# Mutating a minibinder against a Methylobacterium response regulator

The target is a response regulator from Methylobacterium, or possibly one domain of it: MRCADDLRAAALIDETIAFELNAAAAYFDRQGSAVVAEALRDQAETLRAEALRLQDDAARLFRQRAADPCPTVLLVEDEVPLLKVVTDELEDAGFHVLQAGSYEVADLLLRSPATVDLLLTDIRLPSAYTGWDVAERARSRFPNLPVIYVTGYSVEAPRRVEGSMLMMKPYRPSALLSAMQQLGVVFPA

The starting minibinder is: SFKRKFNKKMTKILKKLAKKIKKNYPDMSKEEILKLFYNVSMFAFGGDEELTDKFIKELKKAL

The predicted pose of the binder on its target:
């Protein structure tokens, strides 16, 4: 469902871009700029073909998947620029991301119907609660949930949940994806 | 997140288009291409001058 929804969303993006390029092409035809207009229409046609392929893939995926939604990461990070960068990287890798800037938001999401396939949490959070608390709360609902802690300071981890990993800031997106693979997180095809 | 993905992909497409036009129409100067793509970008980004200015700055470096 979510993977098929992601493909349909991508198709909608392509169709919307194609619409805007065709509108621009009509403008440039009026201005006598046939070169630009032709290039814009050719690109719009390419995008519409891609959108149709994505819609077909979404229909096929919907028929094939019984109840295996897109893998979901609960990302707990209070620094907004980092939250955005990490979200963008995970979404580009095909994950659905539930964002939380605090323990309280993470707790709300953990009480929701959403399924979570990975917890990625900063240890220090702007409240009385920490990433240790987030992980313990997450494991109370999802006992085998893979957990990655992120920290910018020394790596004593007295409250680390079993089978988790700890990563030092700054880390490369490739290191994050590798850690996820080591924990057995199933990546989207 | 629709808008972020739209803007990211539109930027990539517009850069590709500008490079294709430069390759296929070598008589068009870099300045002419930048002027044309200012107008294309204003359409593509829904009149968002900040995104357009950022895109044109990046395109100038890429050409």
């Amino acid at each position: 469902m979510r993977c098929a929804d992601d493909l349909r969303a991508a198709a909608l993006i392509d169709e919307t871009i194609a619409f805007e390029l065709n509108a621009a092409a009509a403008y440039f035809d009026r201005q006598g700029s046939a070169v630009v207009a032709e290039a814009l229409r050719d690109q719009a046609e390419t995008l519409r073909a891609e959108a149709l392929r994505l819609q077909d893939d979404a229909a096929r995926l919907f028929r094939q998947r019984a109840a295996d939604p897109c893998p979901t990461v609960l990302l707990v990070e209070d620094e907004v620029p980092l939250l955005k960068v990490v979200t963008d990287e995970l979404e580009d890798a095909g994950f659905h991301v539930l964002q939380a800037g605090s323990y309280e938001v993470a707790d709300l999401l953990l009480r929701s119907p959403a399924t979570v396939d990975l917890l990625l949490t900063d240890i220090r959070l702007p409240s009385a609660y920490t990433g240790w608390d987030v992980a313990e709360r997450a494991r109370s609902r999802f006992p085998n949930l893979p957990v990655i802690y992120v920290t910018g300071y020394s790596v004593e981890a007295p409250r680390r949940v079993e089978g988790s990993m700890l990563m030092m800031k700054p880390y490369r997106p490739s290191a994050l994806l590798s850690a996820m693979q080591q924990l057995g997180v199933v990546f989207p095809a | 997140s629709f808008k972020r993905k739209f803007n990211k992909k539109m930027t990539k497409i517009l850069k590709k288009l500008a490079k294709k036009i430069k390759k296929n129409y070598p008589d068009m100067s870099k300045e002419e291409i930048l002027k044309l793509f200012y107008n294309v970008s204003m359409f593509a980004f829904g009149g968002d001058e900040e995104l357009t200015d950022k895109f044109i700055k990046e395109l100038k470096k890429a050409l």

All structures and outcomes here are computed predictions, not laboratory measurements.

## 1. R4F

Problem: Arg4, in the binder's first helix, lies against target Asp88 and forms a salt bridge with it. Does R4F improve predicted recognition of the target?

Solution: No, predicted recognition worsens sharply, and the starting design remains the current lead. The mutant cannot be placed reliably on the target. An oily ring may be a poor neighbor for this acidic patch.

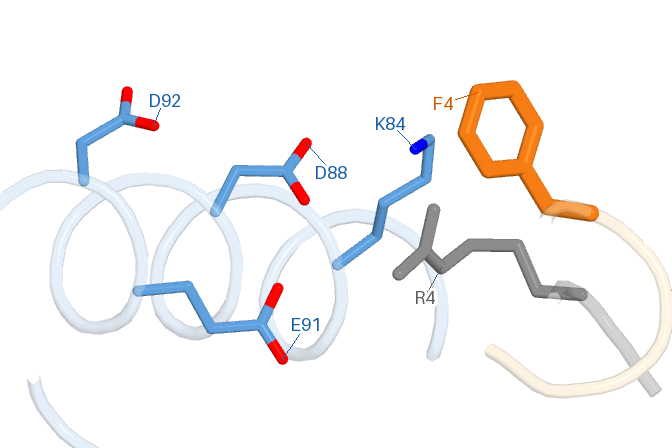
R4F near target Lys84, Asp88, Glu91 and Asp92, with the old side chain gray, the new one orange and target residues blue. Dashes in these pictures mark polar contacts in a single prediction; some don't hold up in repeat predictions, and the text doesn't count them.

## 2. F6M/I13K

Problem: In the first helix, binder Phe6 rests on target Thr16 and Ile17, and binder Ile13 on target Ile17, Gln43 and Leu47. Would F6M/I13K make predicted binding worse or better?

Solution: Much worse, with no dependable binding arrangement. Lysine probably pays heavily for bringing a charge into mostly nonpolar surroundings, though losing the ring at position 6 may also contribute.

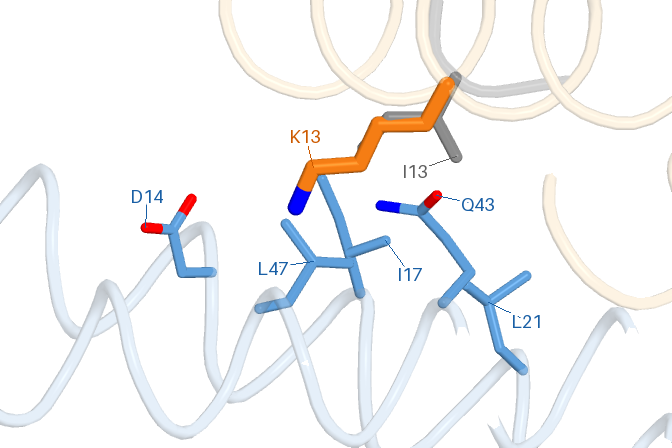
I13K, superimposed on the earlier design's pose, near target Asp14, Ile17, Leu21, Gln43 and Leu47.

## 3. R4E/N39F

Problem: Binder Arg4 pairs with target Asp88, while Asn39, in the binder's second helix, touches target Phe28. Is R4E/N39F harmful or helpful to the modelled complex?

Solution: Neither; it is predicted to be roughly neutral, and the current lead stays. Glu4 makes no lasting contact, and Phe39 still meets target Phe28. Either the salt bridge is dispensable or the new ring offsets its loss.

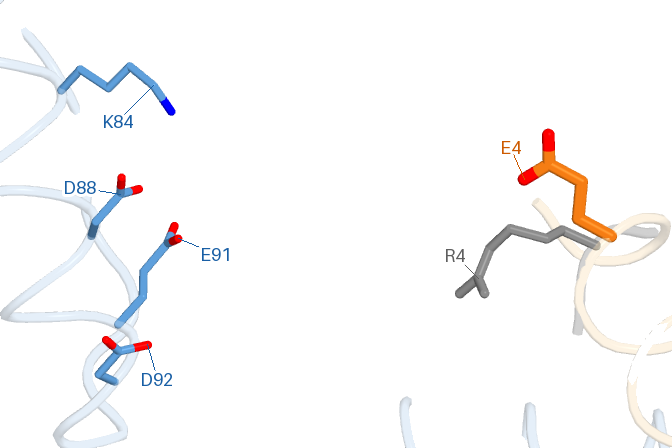
R4E near target Lys84, Asp88, Glu91 and Asp92.

## 4. L36D

Problem: Leu36, in the binder's second helix, sits against target Val36. Does L36D confer improved recognition in the prediction?

Solution: Yes, predicted recognition improves greatly, and this mutant becomes the current lead. Asp36 touches target Phe28 as well as Val36, and binder Asn39 now reaches target Tyr27. The shorter side chain may let the helix settle more snugly, but the contacts do not explain why an acid suits this spot.

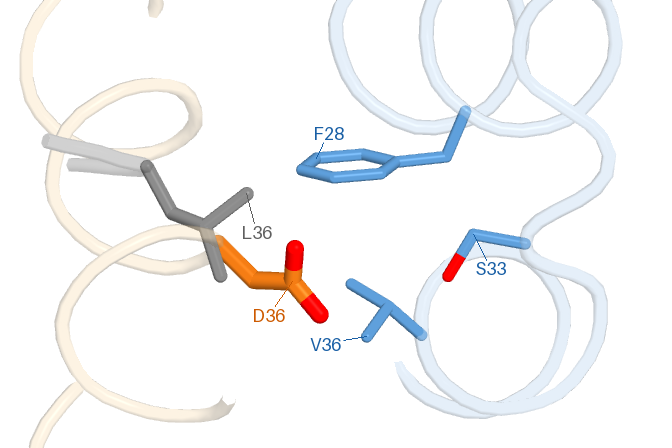
L36D near target Phe28, Ser33 and Val36.

## 5. K9H

Problem: Lys9, in the binder's first helix, lies along target Ile17 and forms salt bridges with target Asp14 and Glu50. Would K9H weaken or strengthen predicted binding?

Solution: It weakens predicted binding greatly. His9 touches target Ile13 and Ile17 and hydrogen-bonds to Asp14, but both salt bridges disappear. Shorter and mostly uncharged, histidine probably cannot serve two carboxylates as lysine does.

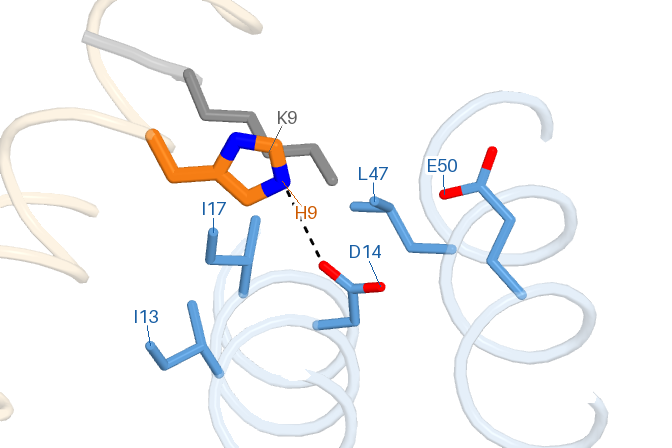
K9H near target Ile13, Asp14, Ile17, Leu47 and Glu50.

## 6. D36R

Problem: The current lead's Asp36 contacts target Phe28 and Val36. Is D36R expected to harm or help the complex?

Solution: It is predicted to be very harmful. Arg36 keeps the contact with target Phe28 and adds a hydrogen bond to Ser33, but leaves Val36. Its length, its reversed charge or both may be unsuitable here.

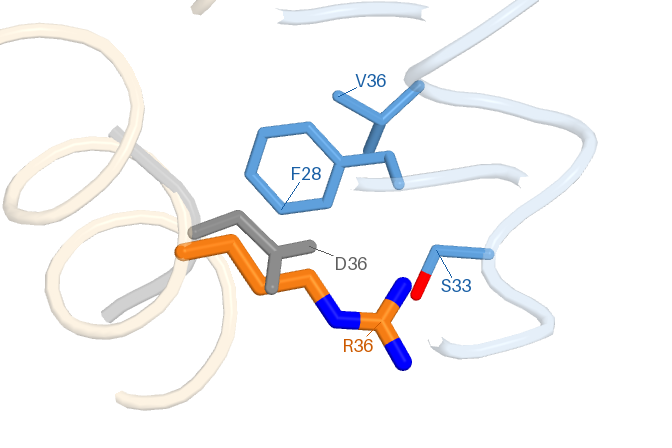
D36R near target Phe28, Ser33 and Val36.

## 7. Y25F

Problem: Tyr25, in the loop between the binder's helices, leans on target Val35. Does Y25F improve modelled recognition?

Solution: No; predicted recognition is essentially unaffected, so the mutation is not kept. Phe25 leans on the same valine, suggesting that the ring supplies the contact and the hydroxyl adds little.

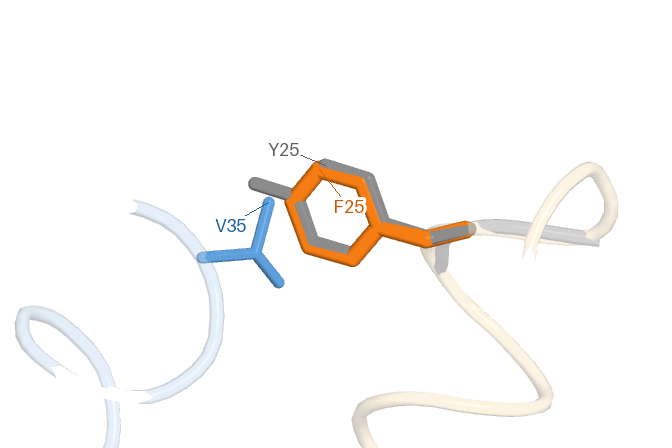
Y25F near target Val35, with the old binder superimposed on the new pose.

## 8. A44M

Problem: Ala44, in the binder's second helix, only grazes target Glu20. Would A44M make this binder worse or better at binding, as modelled?

Solution: Worse, by prediction. Met44 reaches target Glu20 and Leu21, but binder Met10 loses target Leu21, binder Asp36 loses Phe28, and binder Asn39 loses Tyr27. The added bulk seems to displace existing packing.

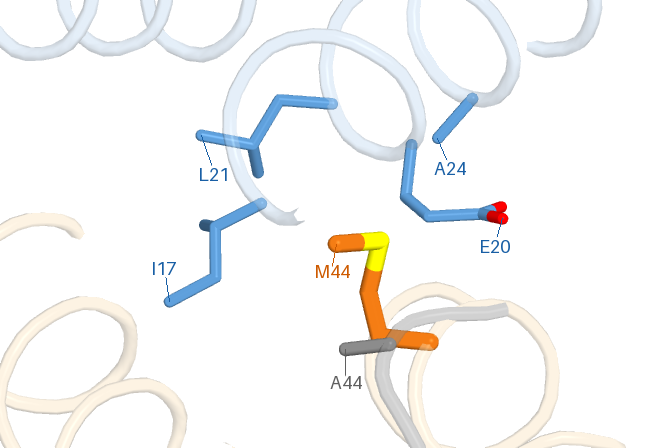
A44M near target Ile17, Glu20, Leu21 and Ala24.

## 9. F43H

Problem: Phe43, in the binder's second helix, covers target Ala23, Ala24 and Tyr27. Is F43H harmful or helpful to the predicted complex?

Solution: Harmful, in the prediction. His43 retains only target Ala24, and binder Leu17 loses target Ala39. The two alanines offer a shallow nonpolar surface that a smaller, more polar ring probably covers less well.

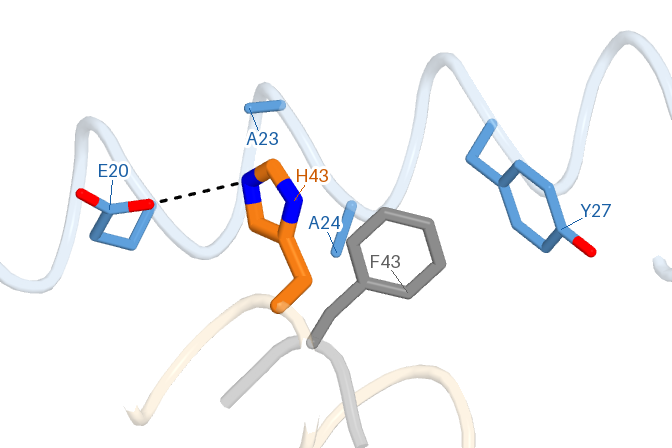
F43H near target Glu20, Ala23, Ala24 and Tyr27.

## 10. K9W/L17T

Problem: Binder Lys9 bridges target Asp14 and Glu50, and Leu17, further along the first helix, contacts target Ala39 and Gln43. Does K9W/L17T confer better predicted recognition?

Solution: No, predicted recognition worsens. Trp9 lies on target Ile13 and Ile17 and hydrogen-bonds to Asp14, while Thr17 keeps Ala39 and hydrogen-bonds to Gln43. Binder Met10, Ile13 and Asn39 each lose a contact. The new hydrogen bonds apparently cannot repay the lost salt bridges and packing, though neither mutation's share is isolated.

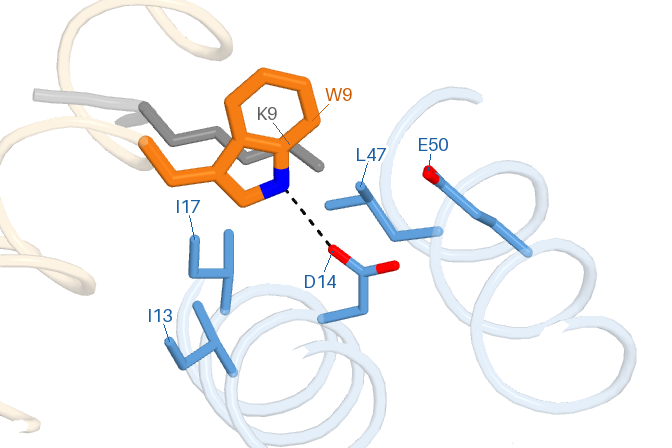
K9W near target Ile13, Asp14, Ile17, Leu47 and Glu50.

## 11. K9V

Problem: Binder Lys9 runs past target Ile17 to reach Asp14 and Glu50. Would K9V leave predicted binding worse or better?

Solution: Far worse, and the prediction finds no convincing placement. Valine has neither the reach nor a polar group to engage the acids, and its branched shape is less favorable in a helix, all plausible reasons for the drop.

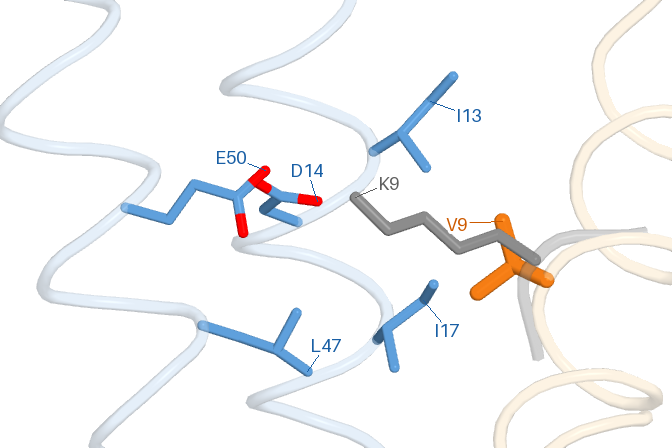
K9V, superimposed on the earlier design's pose, near target Ile13, Asp14, Ile17, Leu47 and Glu50.

## 12. F2D/K9E

Problem: Phe2, at the start of the binder's first helix, nestles against target Leu12, Ile13 and Thr16, while binder Lys9 pairs with target Asp14 and Glu50. Is F2D/K9E harmful or helpful to the computed complex?

Solution: It is predicted to be severely harmful, leaving the binder's position uncertain. Asp2 would put a charge on a greasy patch, and Glu9 would face two like charges. Either could account for the result.

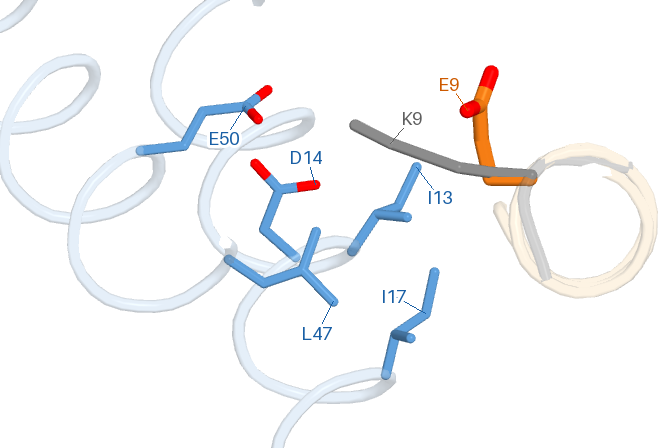
K9E, superimposed on the earlier design's pose, near target Ile13, Asp14, Ile17, Leu47 and Glu50.

## 13. L14I/F43P

Problem: Leu14, in the binder's first helix, just brushes target Leu21, and binder Phe43 spans target Ala23, Ala24 and Tyr27. Does L14I/F43P improve predicted recognition?

Solution: No, predicted recognition falls steeply. Ile14 has no consistent contact, and Pro43 hardly reaches target Tyr27. Binder Lys9, Tyr25 and Phe37 gain contacts, while Met10, Ile21 and Asp36 each lose one. Proline is the likelier cause, since it removes the aromatic ring and can distort a helix, but it is not tested alone.

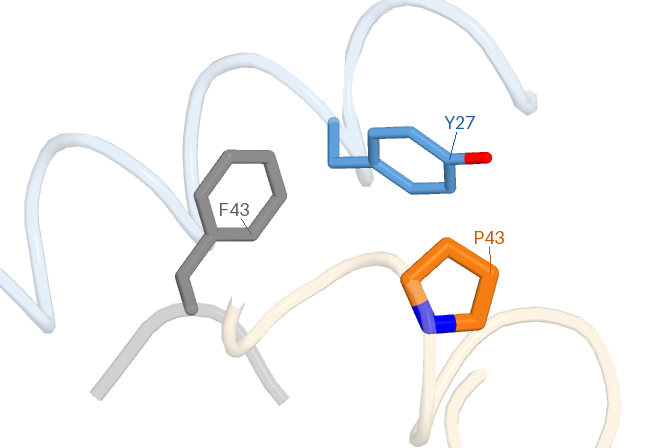
F43P near target Tyr27, with the old binder superimposed on the new pose.

## 14. K9L/D36K

Problem: Binder Lys9 engages target Asp14, Glu50 and Ile17, and binder Asp36 meets target Phe28 and Val36. Would K9L/D36K be expected to make binding worse or better?

Solution: Much worse, with no trustworthy complex predicted. Leu9 cannot form salt bridges, and Lys36 is long and positive like the arginine tried earlier. The single mutants at these positions suggest that both changes could hurt.

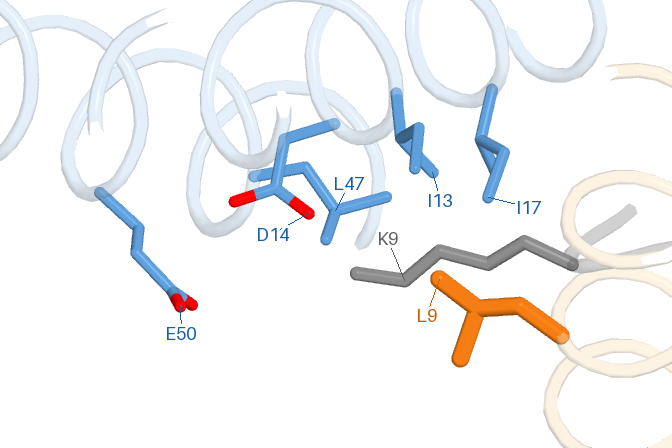
K9L near target Ile13, Asp14, Ile17, Leu47 and Glu50.

## 15. D36Q

Problem: Binder Asp36 fits against target Phe28 and Val36. Is D36Q harmful or helpful to the modelled complex?

Solution: Harmful, although the predicted loss is smaller than with arginine. Gln36 touches only target Val36, and binder Phe43 loses target Ala23. Polarity alone seems insufficient: aspartate's shortness, its charge or both may matter.

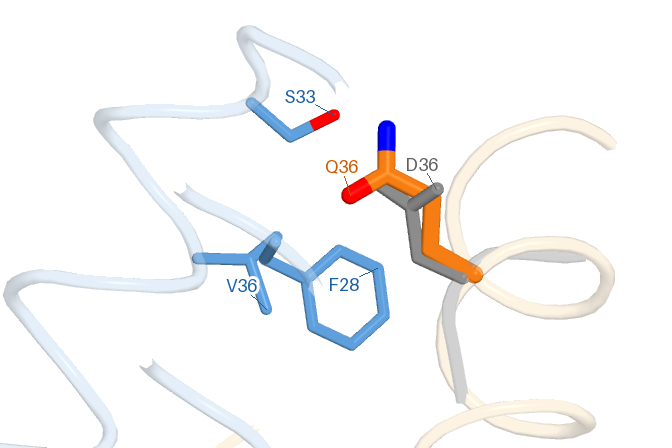
D36Q near target Phe28, Ser33 and Val36.

## 16. D36G/A44R

Problem: Binder Asp36 contacts target Phe28 and Val36, and binder Ala44 sits at the edge of target Glu20. Does D36G/A44R confer improved recognition in the prediction?

Solution: No, predicted recognition is far worse. Gly36 scarcely meets target Phe28, and Arg44 only skims Glu20, without a salt bridge. Binder Phe2 loses target Thr16, and binder Val40 loses Leu40. Glycine may remove packing and loosen the helix while arginine adds unhelpful bulk, but their effects cannot be separated.

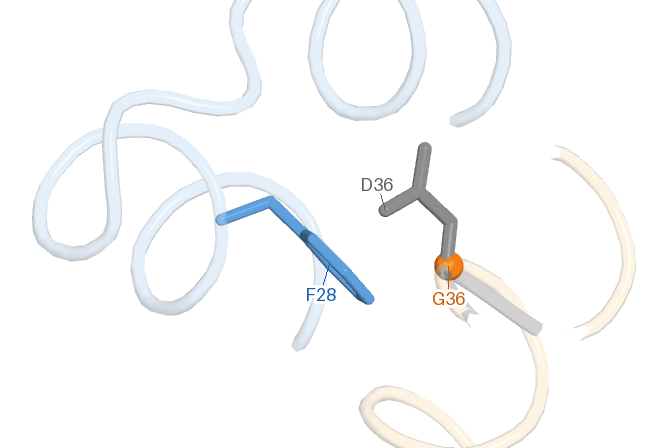
D36G near target Phe28, with the old binder superimposed on the new pose.

## 17. F6Y/N39I

Problem: In the current lead, Phe6 rests on target Thr16 and Ile17, and Asn39 touches target Tyr27. Would F6Y/N39I make predicted binding worse or better?

Solution: Better, by prediction, and this mutant becomes the current lead. Tyr6 preserves both contacts, while Ile39 lies against target Phe28 as well as Tyr27. A nonpolar side chain plausibly suits these two rings better than an amide, although neither mutation is tested separately.

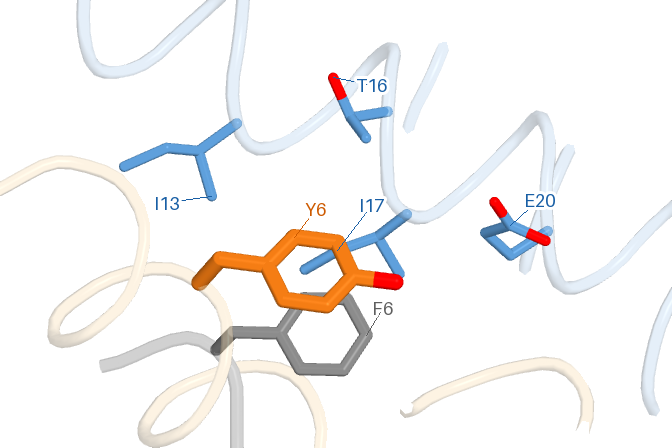
F6Y near target Ile13, Thr16, Ile17 and Glu20.

## What this target wants from a binder

The best design overall carries F6Y/L36D/N39I and is predicted to bind far better than the start, with a confidently modelled interface: SFKRKYNKKMTKILKKLAKKIKKNYPDMSKEEILKDFYIVSMFAFGGDEELTDKFIKELKKAL

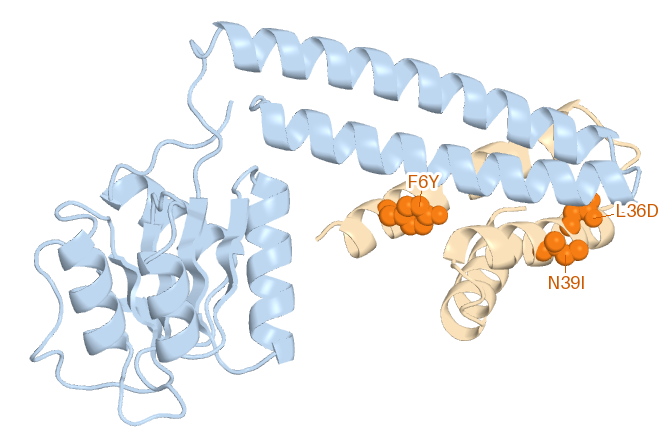
The final complex, with the target pale blue, the binder pale orange and side chains that differ from the start as orange spheres.

Along the binder's first helix, the predictions favor a largely nonpolar face. Phe2 and an aromatic ring at position 6 cover target Leu12, Ile13, Thr16 and Ile17. Binder Met10, Ile13, Leu17 and Ile21 continue across target Ile17, Leu21, Leu47, Gln43, Ala39 and Val36, though none is mutated alone. Within this face, position 9 favors lysine, whose charge reaches both target Asp14 and Glu50. Binder Arg4 ends up paired with target Asp92, but the evidence that it needs a salt bridge is mixed. In the loop, either tyrosine or phenylalanine at position 25 suits target Val35.

On the binder's second helix, the predictions favor aspartate at position 36, phenylalanine at 43 and a small residue at 44. Binder Ile39 and Val40 add nonpolar packing around target Tyr27, Phe28 and Leu40.

The predictions argue against replacing binder Lys9, putting phenylalanine at position 4, lengthening the side chain at 36, giving up the phenyl ring at 43 or crowding 44. Charges at binder positions 2 and 13 also look risky, on the evidence of double mutants only. A new hydrogen bond or contact is not expected to help if it costs the salt bridges of Lys9 or the packing around it.